Researcher: A tryptophan sits on a helix of the target, in a site rich in acidic side chains. The target is a Knr4/Smi1-like domain-containing protein from Bacillota, possibly just one domain of it.

Its sequence is: MNKKIGEFIIWANENGWDITPKSGFQLNLDSSILSRYKEIPNEYLDFLSVVEKCMTPNEETWFICENEFNNSSDSAFKWNEYELLSLEAAMDDTIWKSEITAWWDNYLPIVMSVDGGYSFYAIDLTNDKGAIVRGYEPEFEEVDKVANSLEEFLELIMSSSIGFQ

The starting design, a 90-residue minibinder, is: MLRRVLLISVFRKGYLFTILVALREPGASRFEEVDRQYMISPDGPDYEEIGRRVARIYEKYGVDLSKSDVIVLIKPGAPGYLRIVVFYNN

Modeller: That tryptophan is the target's W96. Every structure here is computed, and every effect on binding is judged from a predicted interface, with nothing measured. Each change is made to the best design so far, the reference, which is initially the starting design.

Researcher: Is K75R bad news for binding?

Modeller: Yes, it is predicted to bind worse. In a binder loop, K75 rests against target F77 and E81 and forms a salt bridge with E81. Arginine keeps the charge, yet the design has no reliable placement. Its broader tip may fit less well.

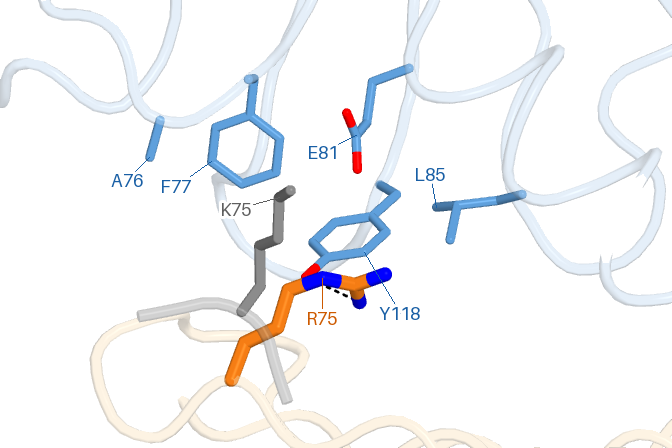
K75R near target F77 and E81, with the old side chain gray, the new one orange and target residues blue. Each close-up shows one of several predicted models, with close polar atoms joined by dashes; the discussion ignores those that don't recur across predictions.

Researcher: Would R24M be a gain or a loss?

Modeller: A predicted loss. R24, on the binder's second strand, lies against target W96. Methionine is also long and flexible but uncharged, and no dependable complex emerges.

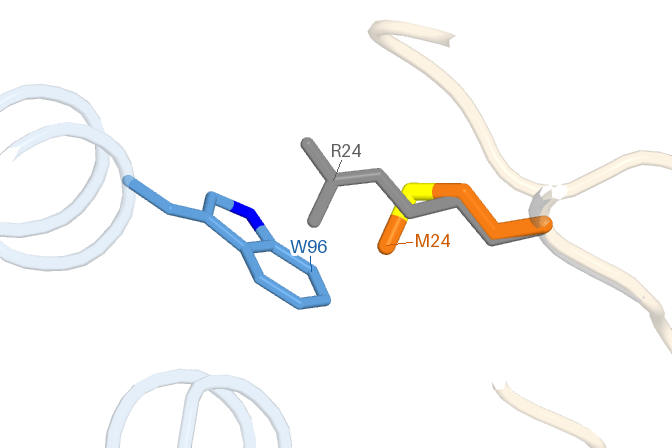
R24M laid onto the reference pose, beside target W96.

Researcher: Is the binder improved by R24Y?

Modeller: It appears not; predicted binding worsens. A tyrosine ring could in principle stack on target W96 in place of arginine, but the binder's position becomes uncertain.

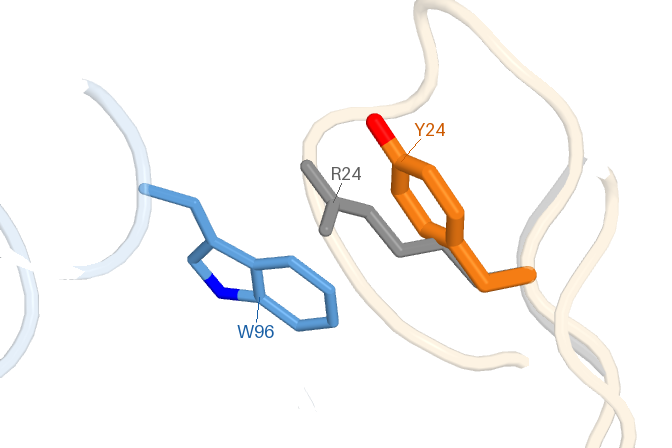
R24Y laid onto the reference pose, next to target W96.

Researcher: Is R24A worse than the reference?

Modeller: Yes, it is computed to be worse, again without a trustworthy pose. Alanine removes most of the side chain that meets target W96. All three replacements lack positive charge, which may matter against an aromatic ring in acidic surroundings.

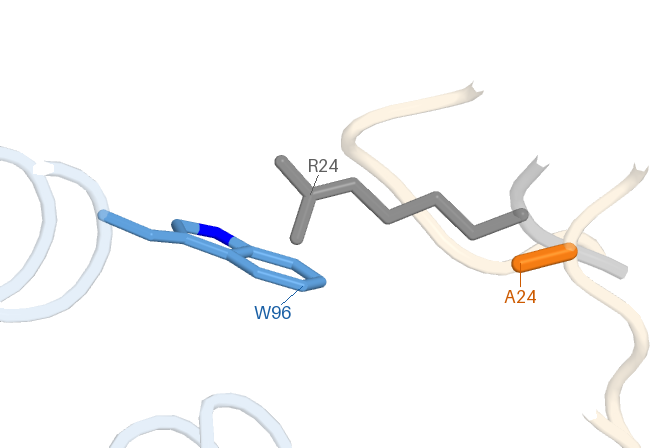
R24A with target W96.

Researcher: Any binding benefit from L73K?

Modeller: Yes, a large predicted benefit. On the binder's fourth strand, L73 only grazes target L85 and E88. Lysine seems to suit both, laying its carbon chain against L85 and forming a salt bridge with E88. Binder L2 also gains contact with target D92, and binder R12 makes a backbone-to-backbone hydrogen bond with target G116. This design becomes the reference.

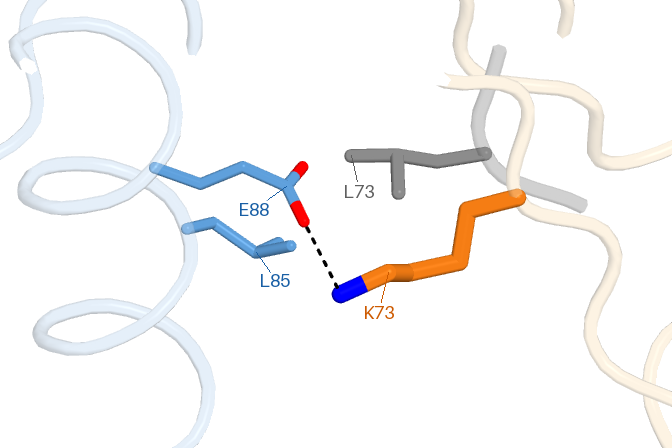
L73K beside target L85 and E88.

Researcher: Is F31A bad news?

Modeller: Yes, very bad news in the prediction. In the reference, this binder loop residue sets its ring against target A89 and P138, while its backbone hydrogen-bonds to E139. Alanine could still offer that backbone bond, but the design has no reliable pose, suggesting that the ring is an anchor.

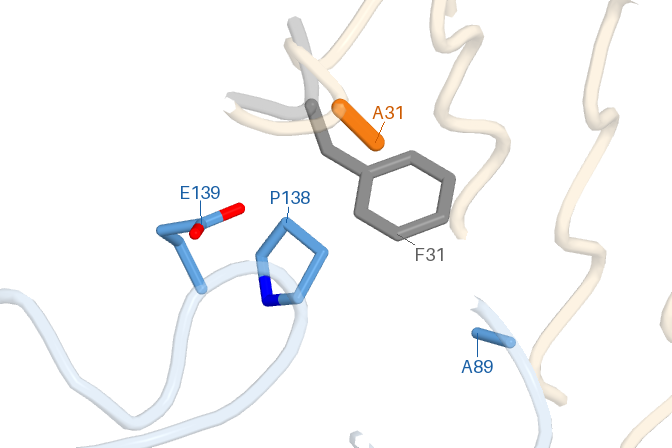
F31A laid onto the reference pose, near target A89, P138 and E139.

Researcher: Would Y81L be a gain or a loss?

Modeller: A large predicted loss. From a binder loop, Y81 touches target Y118 and hydrogen-bonds to E137. Leucine holds no consistent contact, and the binder's L2 and R12 contacts disappear too. Ring and hydroxyl go together, so their contributions cannot be separated.

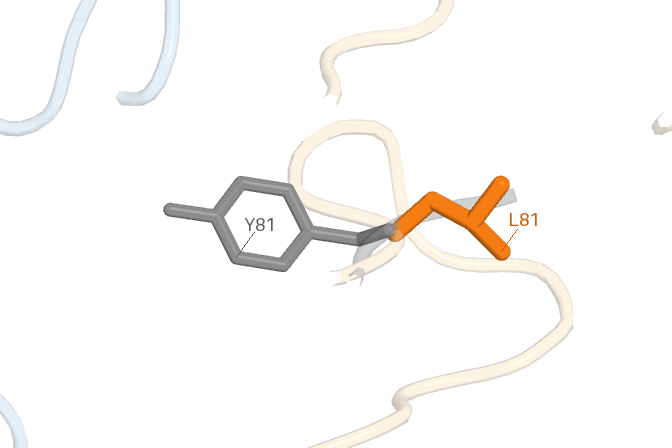
Y81L with the old binder laid onto the new pose, where no target residue is near enough to draw.

Researcher: Is the binder improved by F87M?

Modeller: It appears not; predicted binding is far worse. F87, on the binder's fifth strand, covers target A89 and M91, whereas methionine reaches only M91. Binder L2 also loses target D92. New contacts elsewhere, including binder I71 with target M91, apparently do not make up for the missing ring.

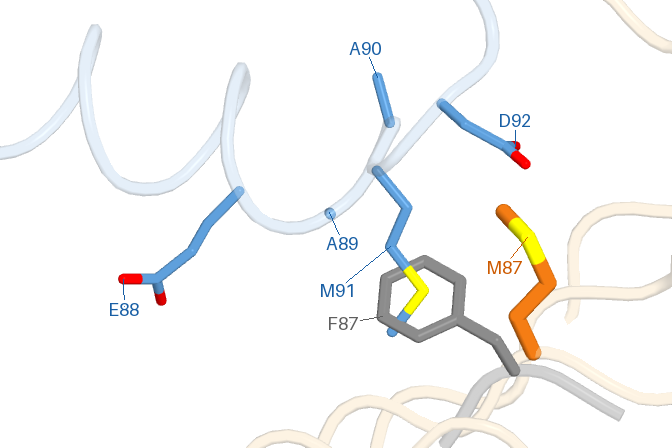
F87M near target A89, M91 and D92.

Researcher: Is F31W worse than the reference?

Modeller: No, it is predicted to be better. Tryptophan keeps the contacts with target A89 and P138 and the backbone bond to E139. It also packs against W96 and E139 and hydrogen-bonds to the P138 backbone, so a larger ring with a donor seems to fill this spot better. Binder R24 switches its salt bridge from target D93 to E139, and binder R83 gains a hydrogen bond to the target's L85 backbone. The new reference carries L73K and F31W.

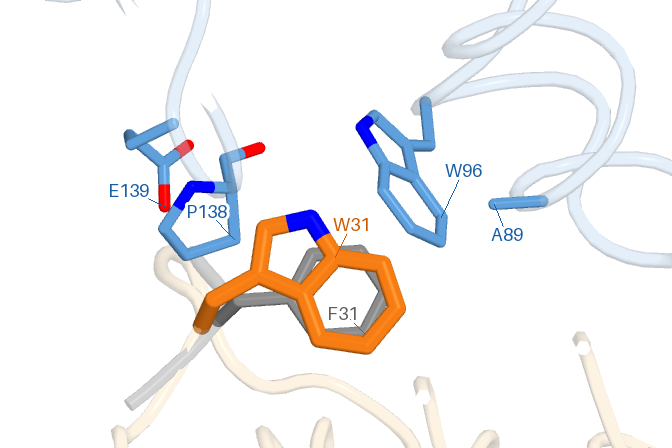
F31W among target A89, W96, P138 and E139.

Researcher: Any benefit from F11H?

Modeller: No predicted benefit, and no harm. F11, on the binder's first strand, lies over target G116 and G117, where the lack of side chains exposes the backbone. Histidine keeps both contacts and adds a hydrogen bond to the G116 backbone, perhaps no better than one to water. The reference keeps F11.

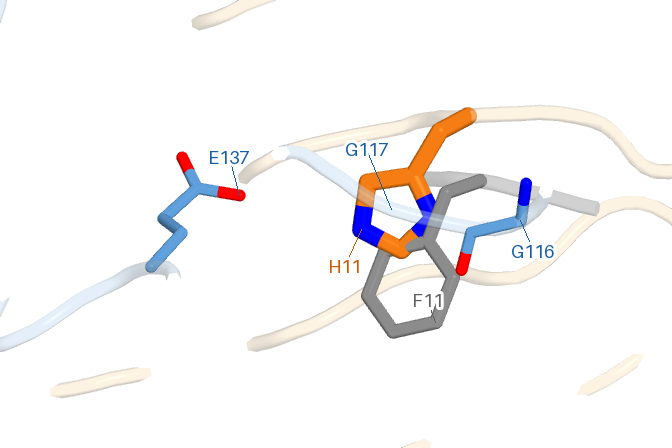
F11H over target G116 and G117.

Researcher: Is R24Y bad news on this reference?

Modeller: Yes, predicted binding falls sharply. R24 now both leans on target W96 and pairs with E139. Tyrosine cannot form that salt bridge, and the binder has no credible placement, consistent with a need for charge here.

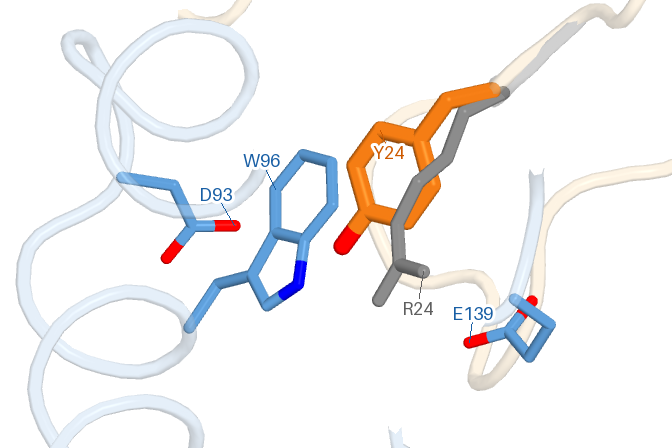
R24Y laid onto the reference pose, with target D93, W96 and E139.

Researcher: Would F87Y be a gain or a loss?

Modeller: A modelled loss. Tyrosine still covers target A89 and M91 and adds a hydrogen bond to the E88 backbone. However, binder L2 and R3 both lose target D92, and binder I71 trades target E88 for M91. Accommodating the hydroxyl may shift this edge of the interface.

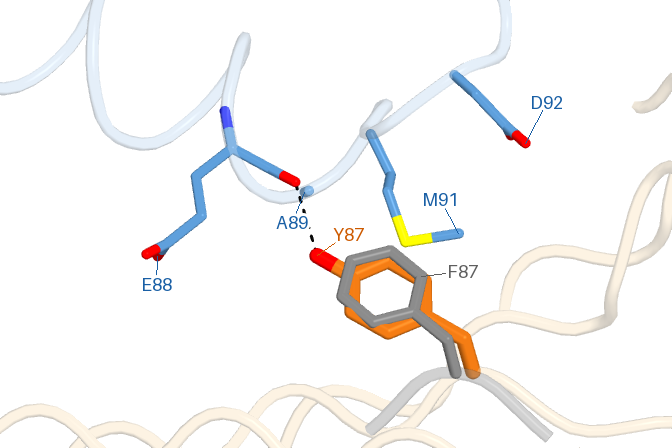
F87Y near target E88, A89, M91 and D92.

Researcher: Is the binder improved by R30N?

Modeller: It appears not; predicted binding is about the same. R30, in a binder loop, forms a salt bridge with target E142, while asparagine merely brushes E139. That bridge seems dispensable, perhaps because water competes for it. The reference keeps R30.

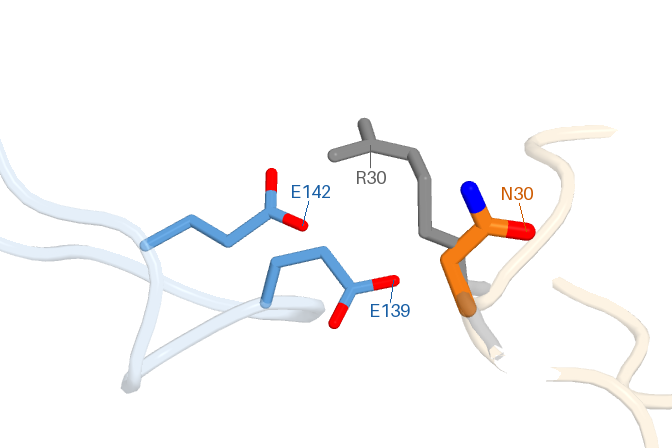
R30N with target E139 and E142.

Researcher: Is R3L worse than the reference?

Modeller: Yes, far worse by prediction. R3, in the loop at the binder's N-terminus, forms a salt bridge with target D92. Leucine cannot pair with the acid and hardly reaches target M91. Binder L2, L7 and I71 also lose their contacts with target D92, E137 and E88, respectively.

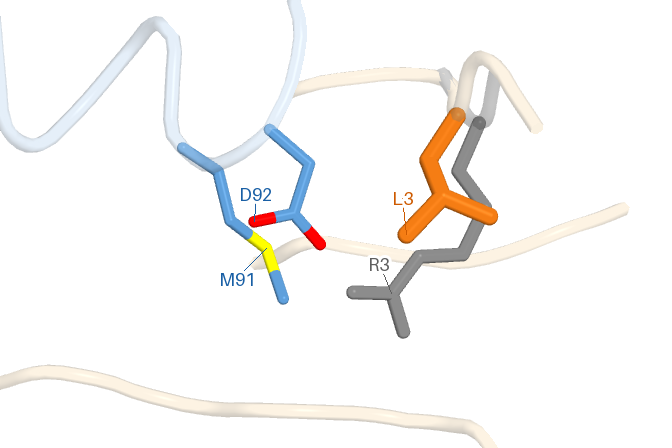
R3L beside target M91 and D92.

Researcher: Any benefit from R3V?

Modeller: None; it is a large predicted liability. Valine likewise gives up target D92 and only skims M91. The same L2 and I71 contacts go, as does the bridge from binder R24 to target E139. Both replacements suggest that R3's salt bridge steadies contacts beyond its own.

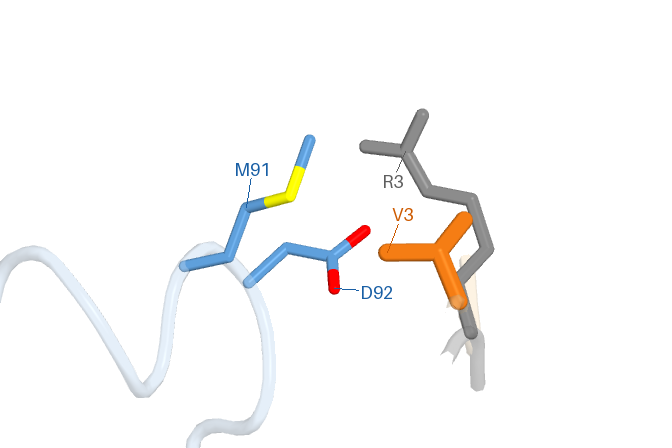
R3V beside target M91 and D92.

Researcher: Is F87M bad news with W31 in place?

Modeller: Yes, it is still predicted to bind worse. Methionine again keeps target M91 but loses A89. Binder L2 leaves target D92, and binder R83 loses its bond to the target's L85 backbone. Plain phenylalanine seems to fit this spot better than either methionine or tyrosine.

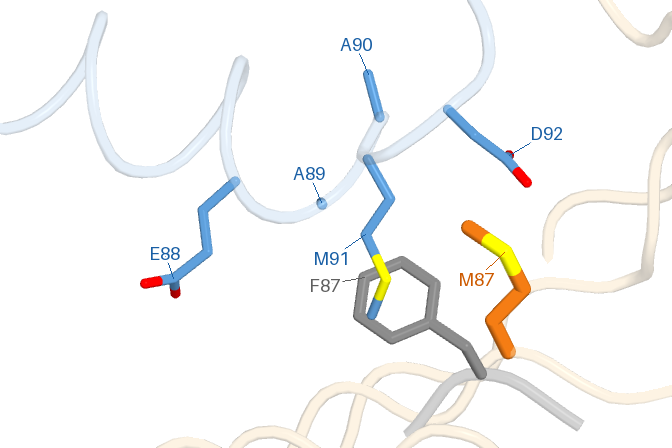
F87M in the design carrying W31, near target A89, M91 and D92.

Researcher: Which design is best overall?

Modeller: The one carrying L73K and F31W. Its modelled interface is confident, and it is predicted to bind far better than the starting design.

Its sequence is: MLRRVLLISVFRKGYLFTILVALREPGASRWEEVDRQYMISPDGPDYEEIGRRVARIYEKYGVDLSKSDVIVKIKPGAPGYLRIVVFYNN

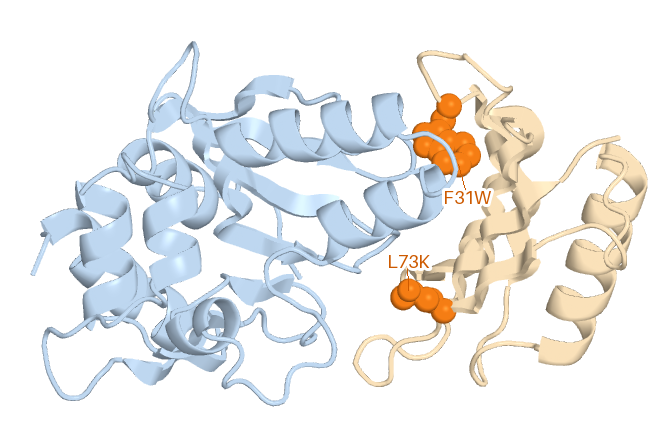
The whole final complex, target pale blue and binder pale orange, with the side chains changed by L73K and F31W as orange spheres.

Researcher: What does this target want from a binder?

Modeller: The predictions favor positive side chains at particular acids: binder R3 at target D92, K73 at E88, K75 at E81, and R24 at E139 and against W96. Shape seems to matter too, since arginine does not substitute for lysine at 75.

They also favor well-fitted aromatic rings: binder W31 among target A89, W96 and P138, F87 over A89 and M91, and Y81 against Y118, hydrogen-bonding in the final design to the V114 and G116 backbone. Binder position 11 accepts phenylalanine or histidine, and position 30 arginine or asparagine.

The predictions argue against uncharged replacements at binder positions 3 and 24, giving up the rings at 31, 81 and 87, and adding a hydroxyl at 87. An extra hydrogen bond alone is no assurance of better predicted binding, especially when neighboring contacts are lost.